User: The target is a bacterial DUF1801 domain-containing protein: MQTNPKVDEFMDELEHPLKEELQVVRRIILEANPKMTEDIKWGGPTFSYGKNMATLTVRTKKFVHLFFQEGASIKDNSGLLDGDAEHVRVARFHSMEEVEEKKDDLVAVVEEFVRMQEAE

The starting nanobody, numbered sequentially like the target, is: QVQLVETGGGSVQAGDSLTLSCAASERISRFYFMGWYRQVPGKEREPVAALDYNGSSTNYADSVEGRFTISRDNAKNTMYLRMSSLKPEDTAVYYCAAFLLTRRGNLLDYWGQGTQVTVSS

A model of the two together, with the target as the first chain:
């Protein structure tokens, strides 16, 4: 797993009640595929493989909020990706327990996203 | 229901400038995030530029950084994209988008119908 120092600095400076949960979600995404990259874009840590996959939106304090701009295109059999908008989906995690509970579902979403990018 | 209307598109020559406007039917300070996206036929939409709801954080795609400037006027409920040093590669339909975070944590997206920008060499 390679981290981006810019994201490391952002997270080090962040004041957030679920900071540890944010870091675990970040780690899950990066470890799900070693070619996933991260940067600070769109107001928070943004994860990419070829295209942007998702952004951790850190202004929401009640839960870890993961925003998928084109999430409707990602096949998700688990229901992790929530919403009925044309393009956007979100994933929410309210505690470390919920992050652990949904970990395998998140890994599956990351792997499906990567598969989609490689198939084109 | 939120309405977004883009104006300002058109045909220009390489090196020219063009400013796009996005008028919103609601206060733009309510949106968690607003931005400009573009789409070339046969390709997926790509992000171009964005503002957070305070207007204090801006982001640009690498391909437009230094040439494009996003801004807003809260009094007019309007977001702008000033595009300078335009290149033929900037030819696309440009969409205004706004993202509203609800109190329950849902994210709603609103999109304009798009405005064509064509840059001739």
């Amino acid at each position: 797993m390679q981290t981006n120092p810019k994201v490391d600095e952002f997270m080090d400076e962040l004041e957030h009640p679920l900071k540890e949960e944010l870091q675990v979600v970040r780690r899950i995404i990066l470890e799900a595929n070693p070619k996933m990259t991260e940067d600070i874009k769109w107001g928070g840590p943004t994860f990419s493989y070829g295209k942007n996959m998702a952004t951790l939106t850190v202004r929401t304090k009640k839960f870890v909020h993961l925003f998928f701009q084109e999430g409707a295109s990602i096949k998700d059999n688990s229901g992790l990706l929530d919403g009925d908008a044309e393009h956007v989906r979100v994933a929410r995690f309210h505690s470390m327990e919920e992050v652990e509970e949904k970990k395998d579902d998140l890994v599956a979403v990351v792997e499906e996203f990567v598969r989609m990018q490689e198939a084109e | 229901q939120v309405q977004l209307v883009e104006t300002g598109g058109g045909s220009v020559q390489a090196g020219d400038s063009l400013t796009l406007s996005c008028a919103a039917s609601e206060r733009i300070s309510r949106f968690y995030f607003m931005g400009w996206y573009r789409q070339v036929p046969g390709k997926e939409r790509e992000p171009v530029a964005a503002l957070d709801y305070n207007g204090s954080s801006t982001n640009y795609a690498d391909s437009v950084e230094g040439r494009f400037t996003i801004s807003r006027d809260n009094a007019k409920n309007t977001m702008y994209l000033r595009m300078s040093s335009l290149k033929p590669e900037d030819t696309a339909v440009y969409y205004c988008a706004a993202f509203l975070l609800t109190r329950r944590g849902n994210l709603l997206d609103y999109w304009g119908q798009g405005t064509q920008v064509t840059v001739s060499s």

Expert: All structures and effects discussed here come from computation, not from experiment.

User: Is N54R/F99Y expected to increase the binder's affinity for the target?

Expert: Yes, a large increase is expected, making this mutant the incumbent, the design that further mutations build on. In CDR3, Y99 keeps the packing against target V88 but leaves F67, while R54 in CDR2 loses a faint contact with target R59. The pose shifts: binder Y32 now packs against target F67 and hydrogen-bonds to the W42 backbone, and binder F33 replaces Y37 against target Q69. The gain may come from this rearrangement, but neither mutation can be credited alone.

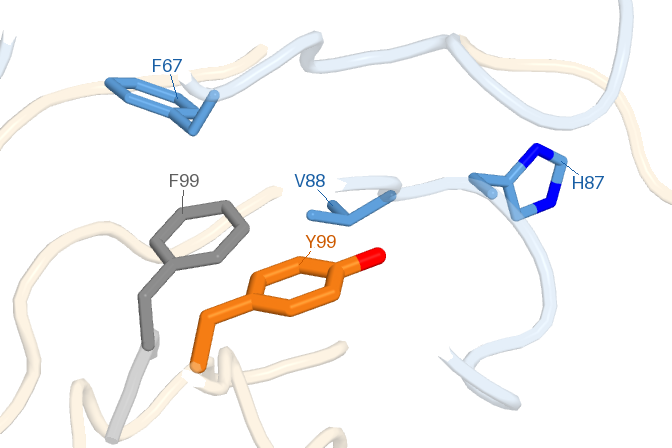
F99Y is shown with the old side chain gray, the new one orange, and target F67, H87 and V88 blue. Throughout, dashed lines are the polar contacts of just the one model drawn; only those that persist from model to model count as bonds in the text.

User: I'm planning to introduce F33M/Y53S/L107I. What happens to binding?

Expert: Predicted binding increases, and this becomes the incumbent. M33 in CDR1 retains target W42, F67 and Q69 but gives up V88. I107 in CDR3 adds target V90 to its contacts with F67 and V88, while binder position 53 has no stable partner either way. The reshaped hydrophobic side chains may fit this largely nonpolar patch better.

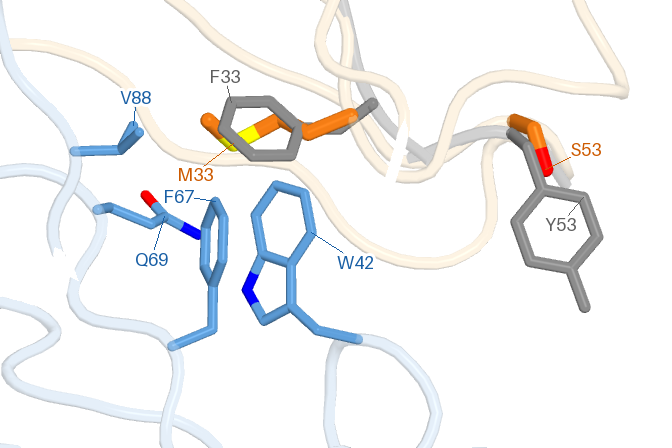
F33M and Y53S appear with target W42, F67, Q69 and V88.

User: For the M33F/S53L/T58A mutant, indicate the direction of any change in binding.

Expert: Downward: modelled binding deteriorates sharply. F33 holds target W42 and F67 but loses Q69. In CDR2, L53 finds no lasting contact and A58 loses a light touch on target W42. The framework also changes partners, trading the salt bridge from its R45 to target E86 for one from its E44 to target K51.

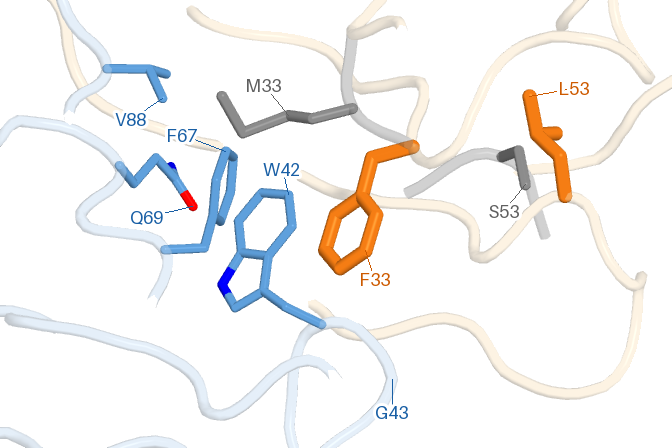
M33F and S53L appear with target W42, G43, F67, Q69 and V88.

User: What is your verdict on Y32F/S57G/D109T: a help, a hindrance, or neither?

Expert: A major hindrance, by prediction. F32 still packs against target T57 and F67, but lacks a hydroxyl and loses the hydrogen bond to the W42 backbone. G57 in CDR2 loses another bond to that backbone, and T109 in CDR3 only grazes target A85, where aspartate packs. Losing both polar anchors is a plausible cause.

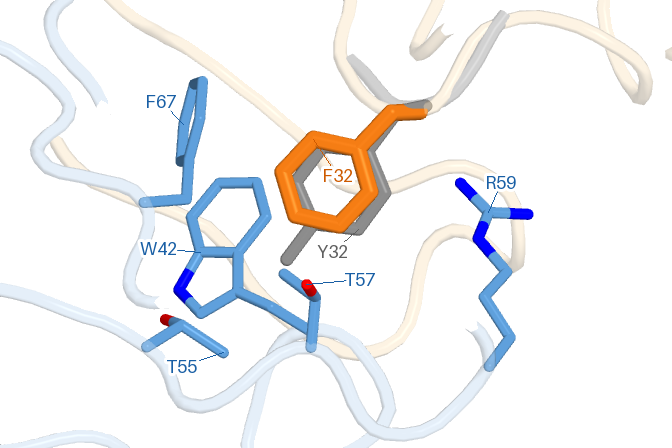
Y32F is drawn with target W42, T55, T57, R59 and F67.

User: Does M33L/G105L leave binding intact?

Expert: No, it is predicted to impair binding severely. Branched L33 reaches only target W42, whereas the longer methionine also reaches F67 and Q69. L105 in CDR3 gains packing against target F63 and keeps its backbone hydrogen bond to R92, but loses the one to H65. Either mutation could be responsible.

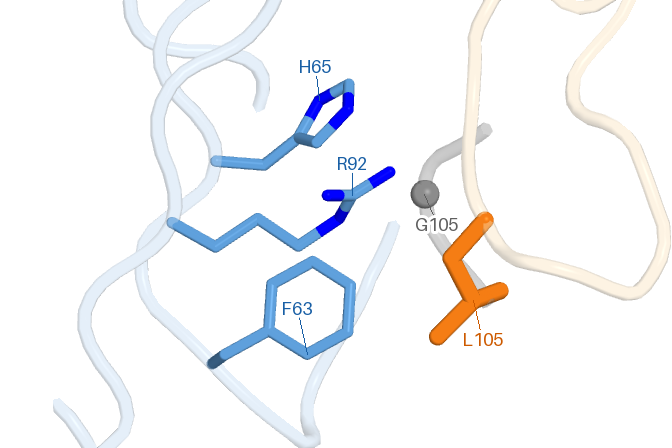
G105L is drawn with target F63, H65 and R92.

User: Report the expected binding outcome of L101N relative to the incumbent.

Expert: Likely much impaired. L101 in CDR3 rests against target R59 and H65, while polar asparagine merely brushes T60. The binder shifts, losing the contact of M33 with target Q69 and the framework contacts with target E86 and H87. As this is a lone mutation, it suggests that leucine's nonpolar packing helps hold the pose.

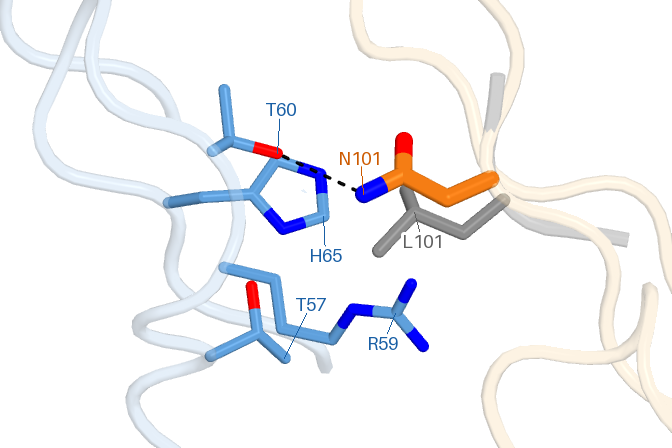
L101N appears with target T57, R59, T60 and H65.

User: Is T58M expected to increase affinity?

Expert: No; a large decrease is expected. Binder T58 only skims target W42 and M58 has no consistent partner, so direct contacts do not explain the size of the drop. Elsewhere, binder Y37 moves from target H87 to Q69 and binder E44 pairs with target K51, as in the starting design. Threonine may support the shape of CDR2.

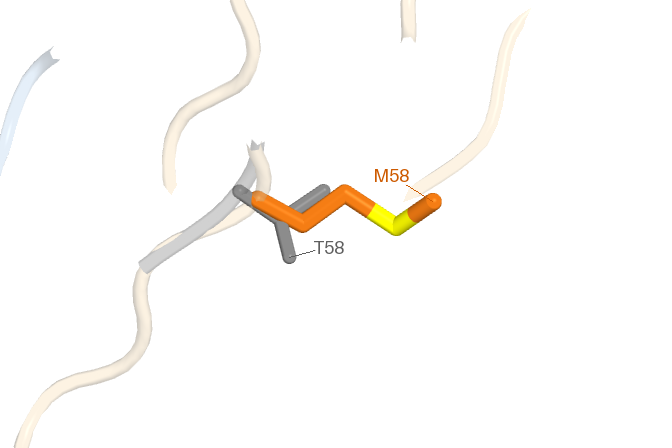
T58M is shown with the old binder laid onto the new pose and no target residue near enough to draw.

User: What happens to binding if I introduce Y32W/Y99F/R104A?

Expert: Computed binding decreases steeply. W32 keeps the packing against target T57 and F67 but not the hydrogen bond to the W42 backbone, and F99 retains only a marginal contact with target V88. A104 in CDR3 still bonds to target R92, since that link uses the binder's backbone. Aromatic bulk does not appear to replace the tyrosines, though the effects cannot be separated.

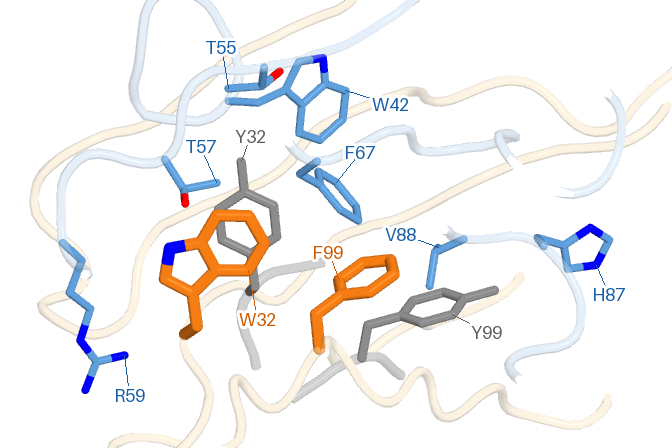
Y32W and Y99F appear with target residues including W42, T57, F67 and V88.

User: In which direction does Y32G/A50G/T58F move binding?

Expert: Far downward in the prediction, which cannot place this mutant reliably on the target. Glycine removes the side chain with which binder Y32 engages target W42, T57 and F67, while binder A50 and T58 only graze W42 in the incumbent. Two new glycines might also loosen the loops, but there are no dependable new contacts to interpret.

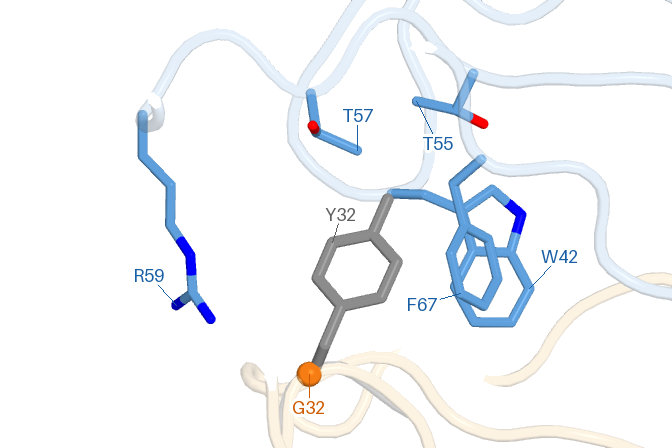
Y32G is laid onto the earlier design's pose, with target W42, T55, T57, R59 and F67.

User: Is Y32H/L51I/G105Q a help, a hindrance, or neither?

Expert: A large predicted hindrance. H32 keeps target F67 but loses T57 and the bond to the W42 backbone. I51 in CDR2, like leucine, hardly meets target W42. Q105 packs against target T60, F63 and H65, yet its backbone bonds only to R92 and no longer to H65. The added packing apparently fails to offset the losses.

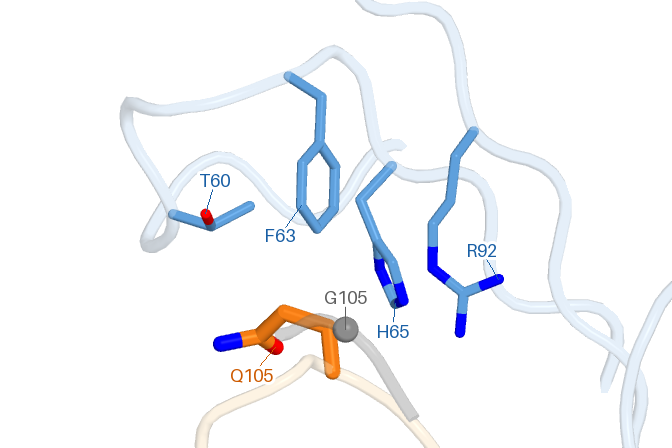
G105Q is drawn with target T60, F63, H65 and R92.

User: Does binding stay intact with N59T/G105P?

Expert: No, modelled binding is badly impaired. T59 in CDR2 actually gains packing against target K41 and a hydrogen bond to the W42 backbone. P105 packs against target R92 and still bonds to it, but loses the backbone bond to H65. Proline has no amide hydrogen and restricts the backbone, so it may disrupt a loop shape that glycine permits.

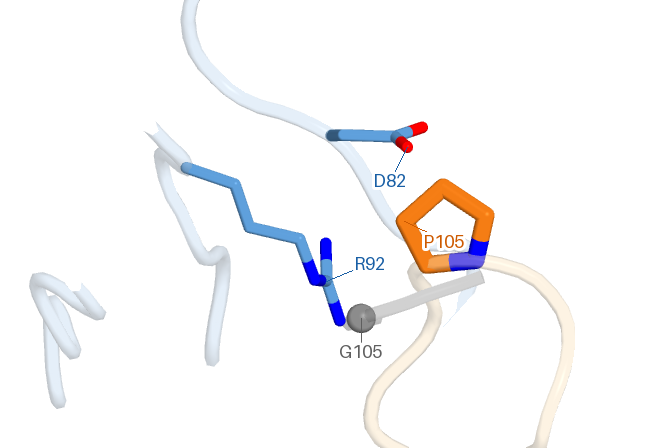
G105P appears with target D82 and R92, the old binder laid onto the new pose.

User: Report the expected outcome of D52P/S57G/L101Y against the incumbent.

Expert: Likely far weaker binding. In CDR2, P52 loses the packing against target W42, and G57 loses both packing and a hydrogen bond there, just brushing target G43. Y101 keeps target H65 but not R59. The pose shifts as well, perhaps because CDR2 has lost much of its hold on the tryptophan.

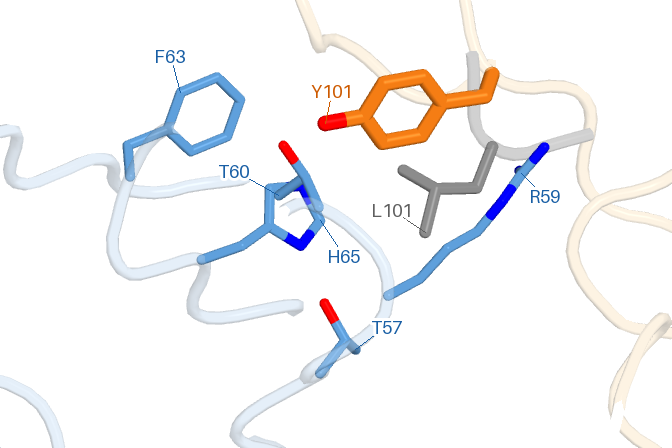
L101Y appears with target T57, R59, T60, F63 and H65.

User: Should N59A/N106D be expected to increase affinity?

Expert: Yes, an increase is expected, and this mutant becomes the incumbent. D106 in CDR3 turns a hydrogen bond with target R92 into a salt bridge, while the smaller A59 eases off target W42. Like charges now sit close together, binder D106 near target D82 and binder R54 near target R59. The new charge pair plausibly outweighs them, although D106 is not tested alone.

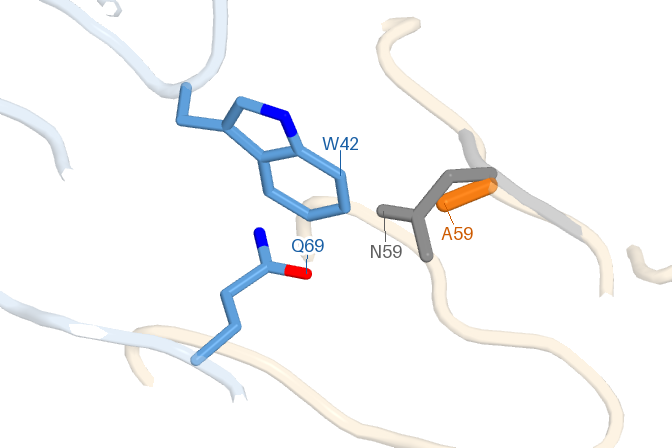
N59A is drawn with target W42 and Q69.

User: I'm planning to introduce L51F/S57Y. What happens to binding?

Expert: Predicted binding decreases greatly. F51 loses a slight contact with target W42, and Y57 exchanges serine's hydrogen bond and packing at W42 for contacts with target F10 and I40. The pose moves, and binder Y32 also loses its bond to target W42. A large ring may not fit where serine sits.

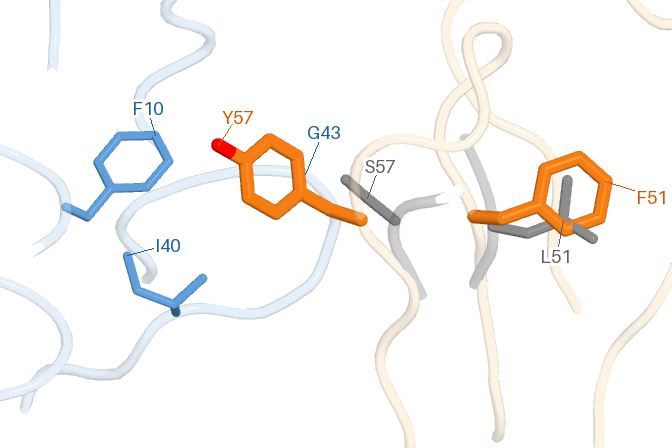
S57Y and L51F appear with target F10, I40 and G43, the old binder laid onto the new pose.

User: For Y32R, indicate the direction of any change in binding.

Expert: Upward: computed binding improves, giving a new incumbent. R32 preserves the hydrogen bond to the target's W42 backbone and the packing against F67, and now lies against W42 instead of T57. Binder L101 loses its contact with target H65. Arginine, like tyrosine, carries a hydrogen-bond donor far from its backbone, which may explain why both make a bond that phenylalanine, histidine and tryptophan miss.

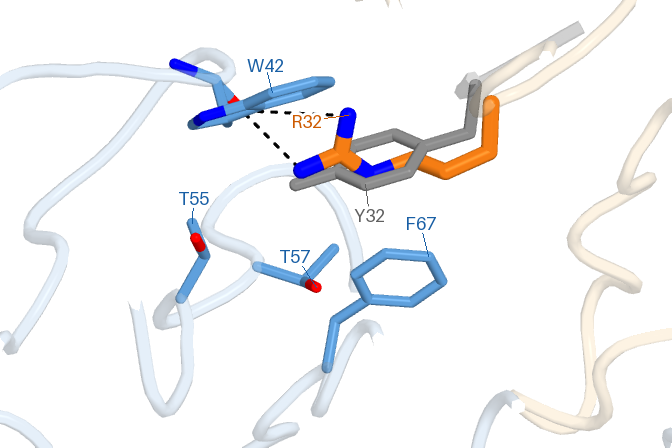
Y32R is drawn with target W42, T55, T57 and F67.

User: What is your verdict on M33F/R54G/T58A: help, hindrance, or neither?

Expert: A strong hindrance to predicted binding. F33 keeps methionine's partners and adds target V88, G54 removes a positive charge near target R59, and A58 still grazes target W42. Binder R32 stops packing against that tryptophan, but otherwise the contacts do little to explain the drop.

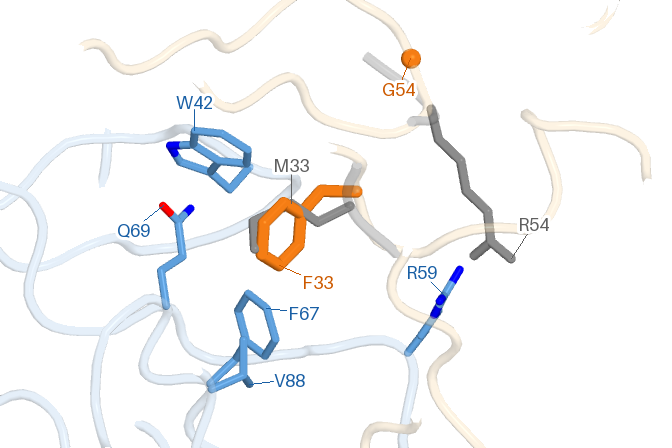
M33F and R54G appear with target W42, R59, F67, Q69 and V88.

User: Does R32P leave binding intact?

Expert: No, it is predicted to impair binding drastically, and no trustworthy pose emerges. Proline cannot donate arginine's hydrogen bond to the target's W42 backbone, is probably too short to span W42 and F67, and may distort CDR1.

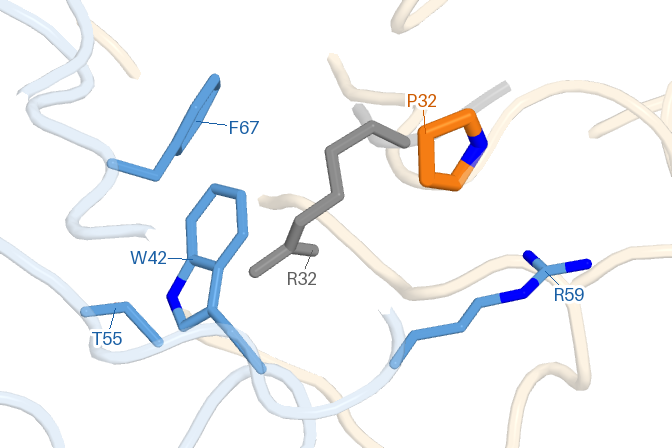
R32P is drawn with target W42, T55, R59 and F67.

User: Which design is best overall?

Expert: The last incumbent, carrying Y32R/F33M/Y53S/N54R/N59A/F99Y/N106D/L107I, has a confidently modelled interface and is predicted to bind far better than the start. Its sequence is: QVQLVETGGGSVQAGDSLTLSCAASERISRFRMMGWYRQVPGKEREPVAALDSRGSSTAYADSVEGRFTISRDNAKNTMYLRMSSLKPEDTAVYYCAAYLLTRRGDILDYWGQGTQVTVSS

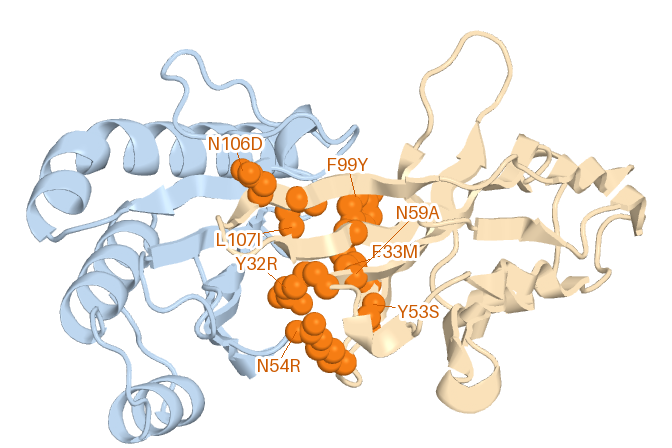
The whole final complex shows the target in pale blue, the binder in pale orange, and side chains that differ from the start as orange spheres.

User: What does this target want from a binder?

Expert: The predictions favor a firm hold on target W42, with a long hydrogen-bond donor at binder position 32, preferably arginine, a small donor such as serine at 57, and D52 packed alongside. They favor covering the nonpolar patch around target F67 and V88 with flexible M33, aliphatic I107 and aromatic Y99. In CDR3, they favor leucine at 101, glycine at 105 for its backbone bond to target H65, and an acidic residue at 106 facing target R92. Framework Y37, R45 and W111 complete the interface at target E86 and H87.

They disfavor proline at binder position 32, asparagine at 101 and methionine at 58, even though T58 has little direct contact. With less certainty, because those mutations come in combinations, they also disfavor other residues at 32 that miss the backbone bond, replacing M33, S57 or G105, and adding bulk at the cost of an existing hydrogen bond.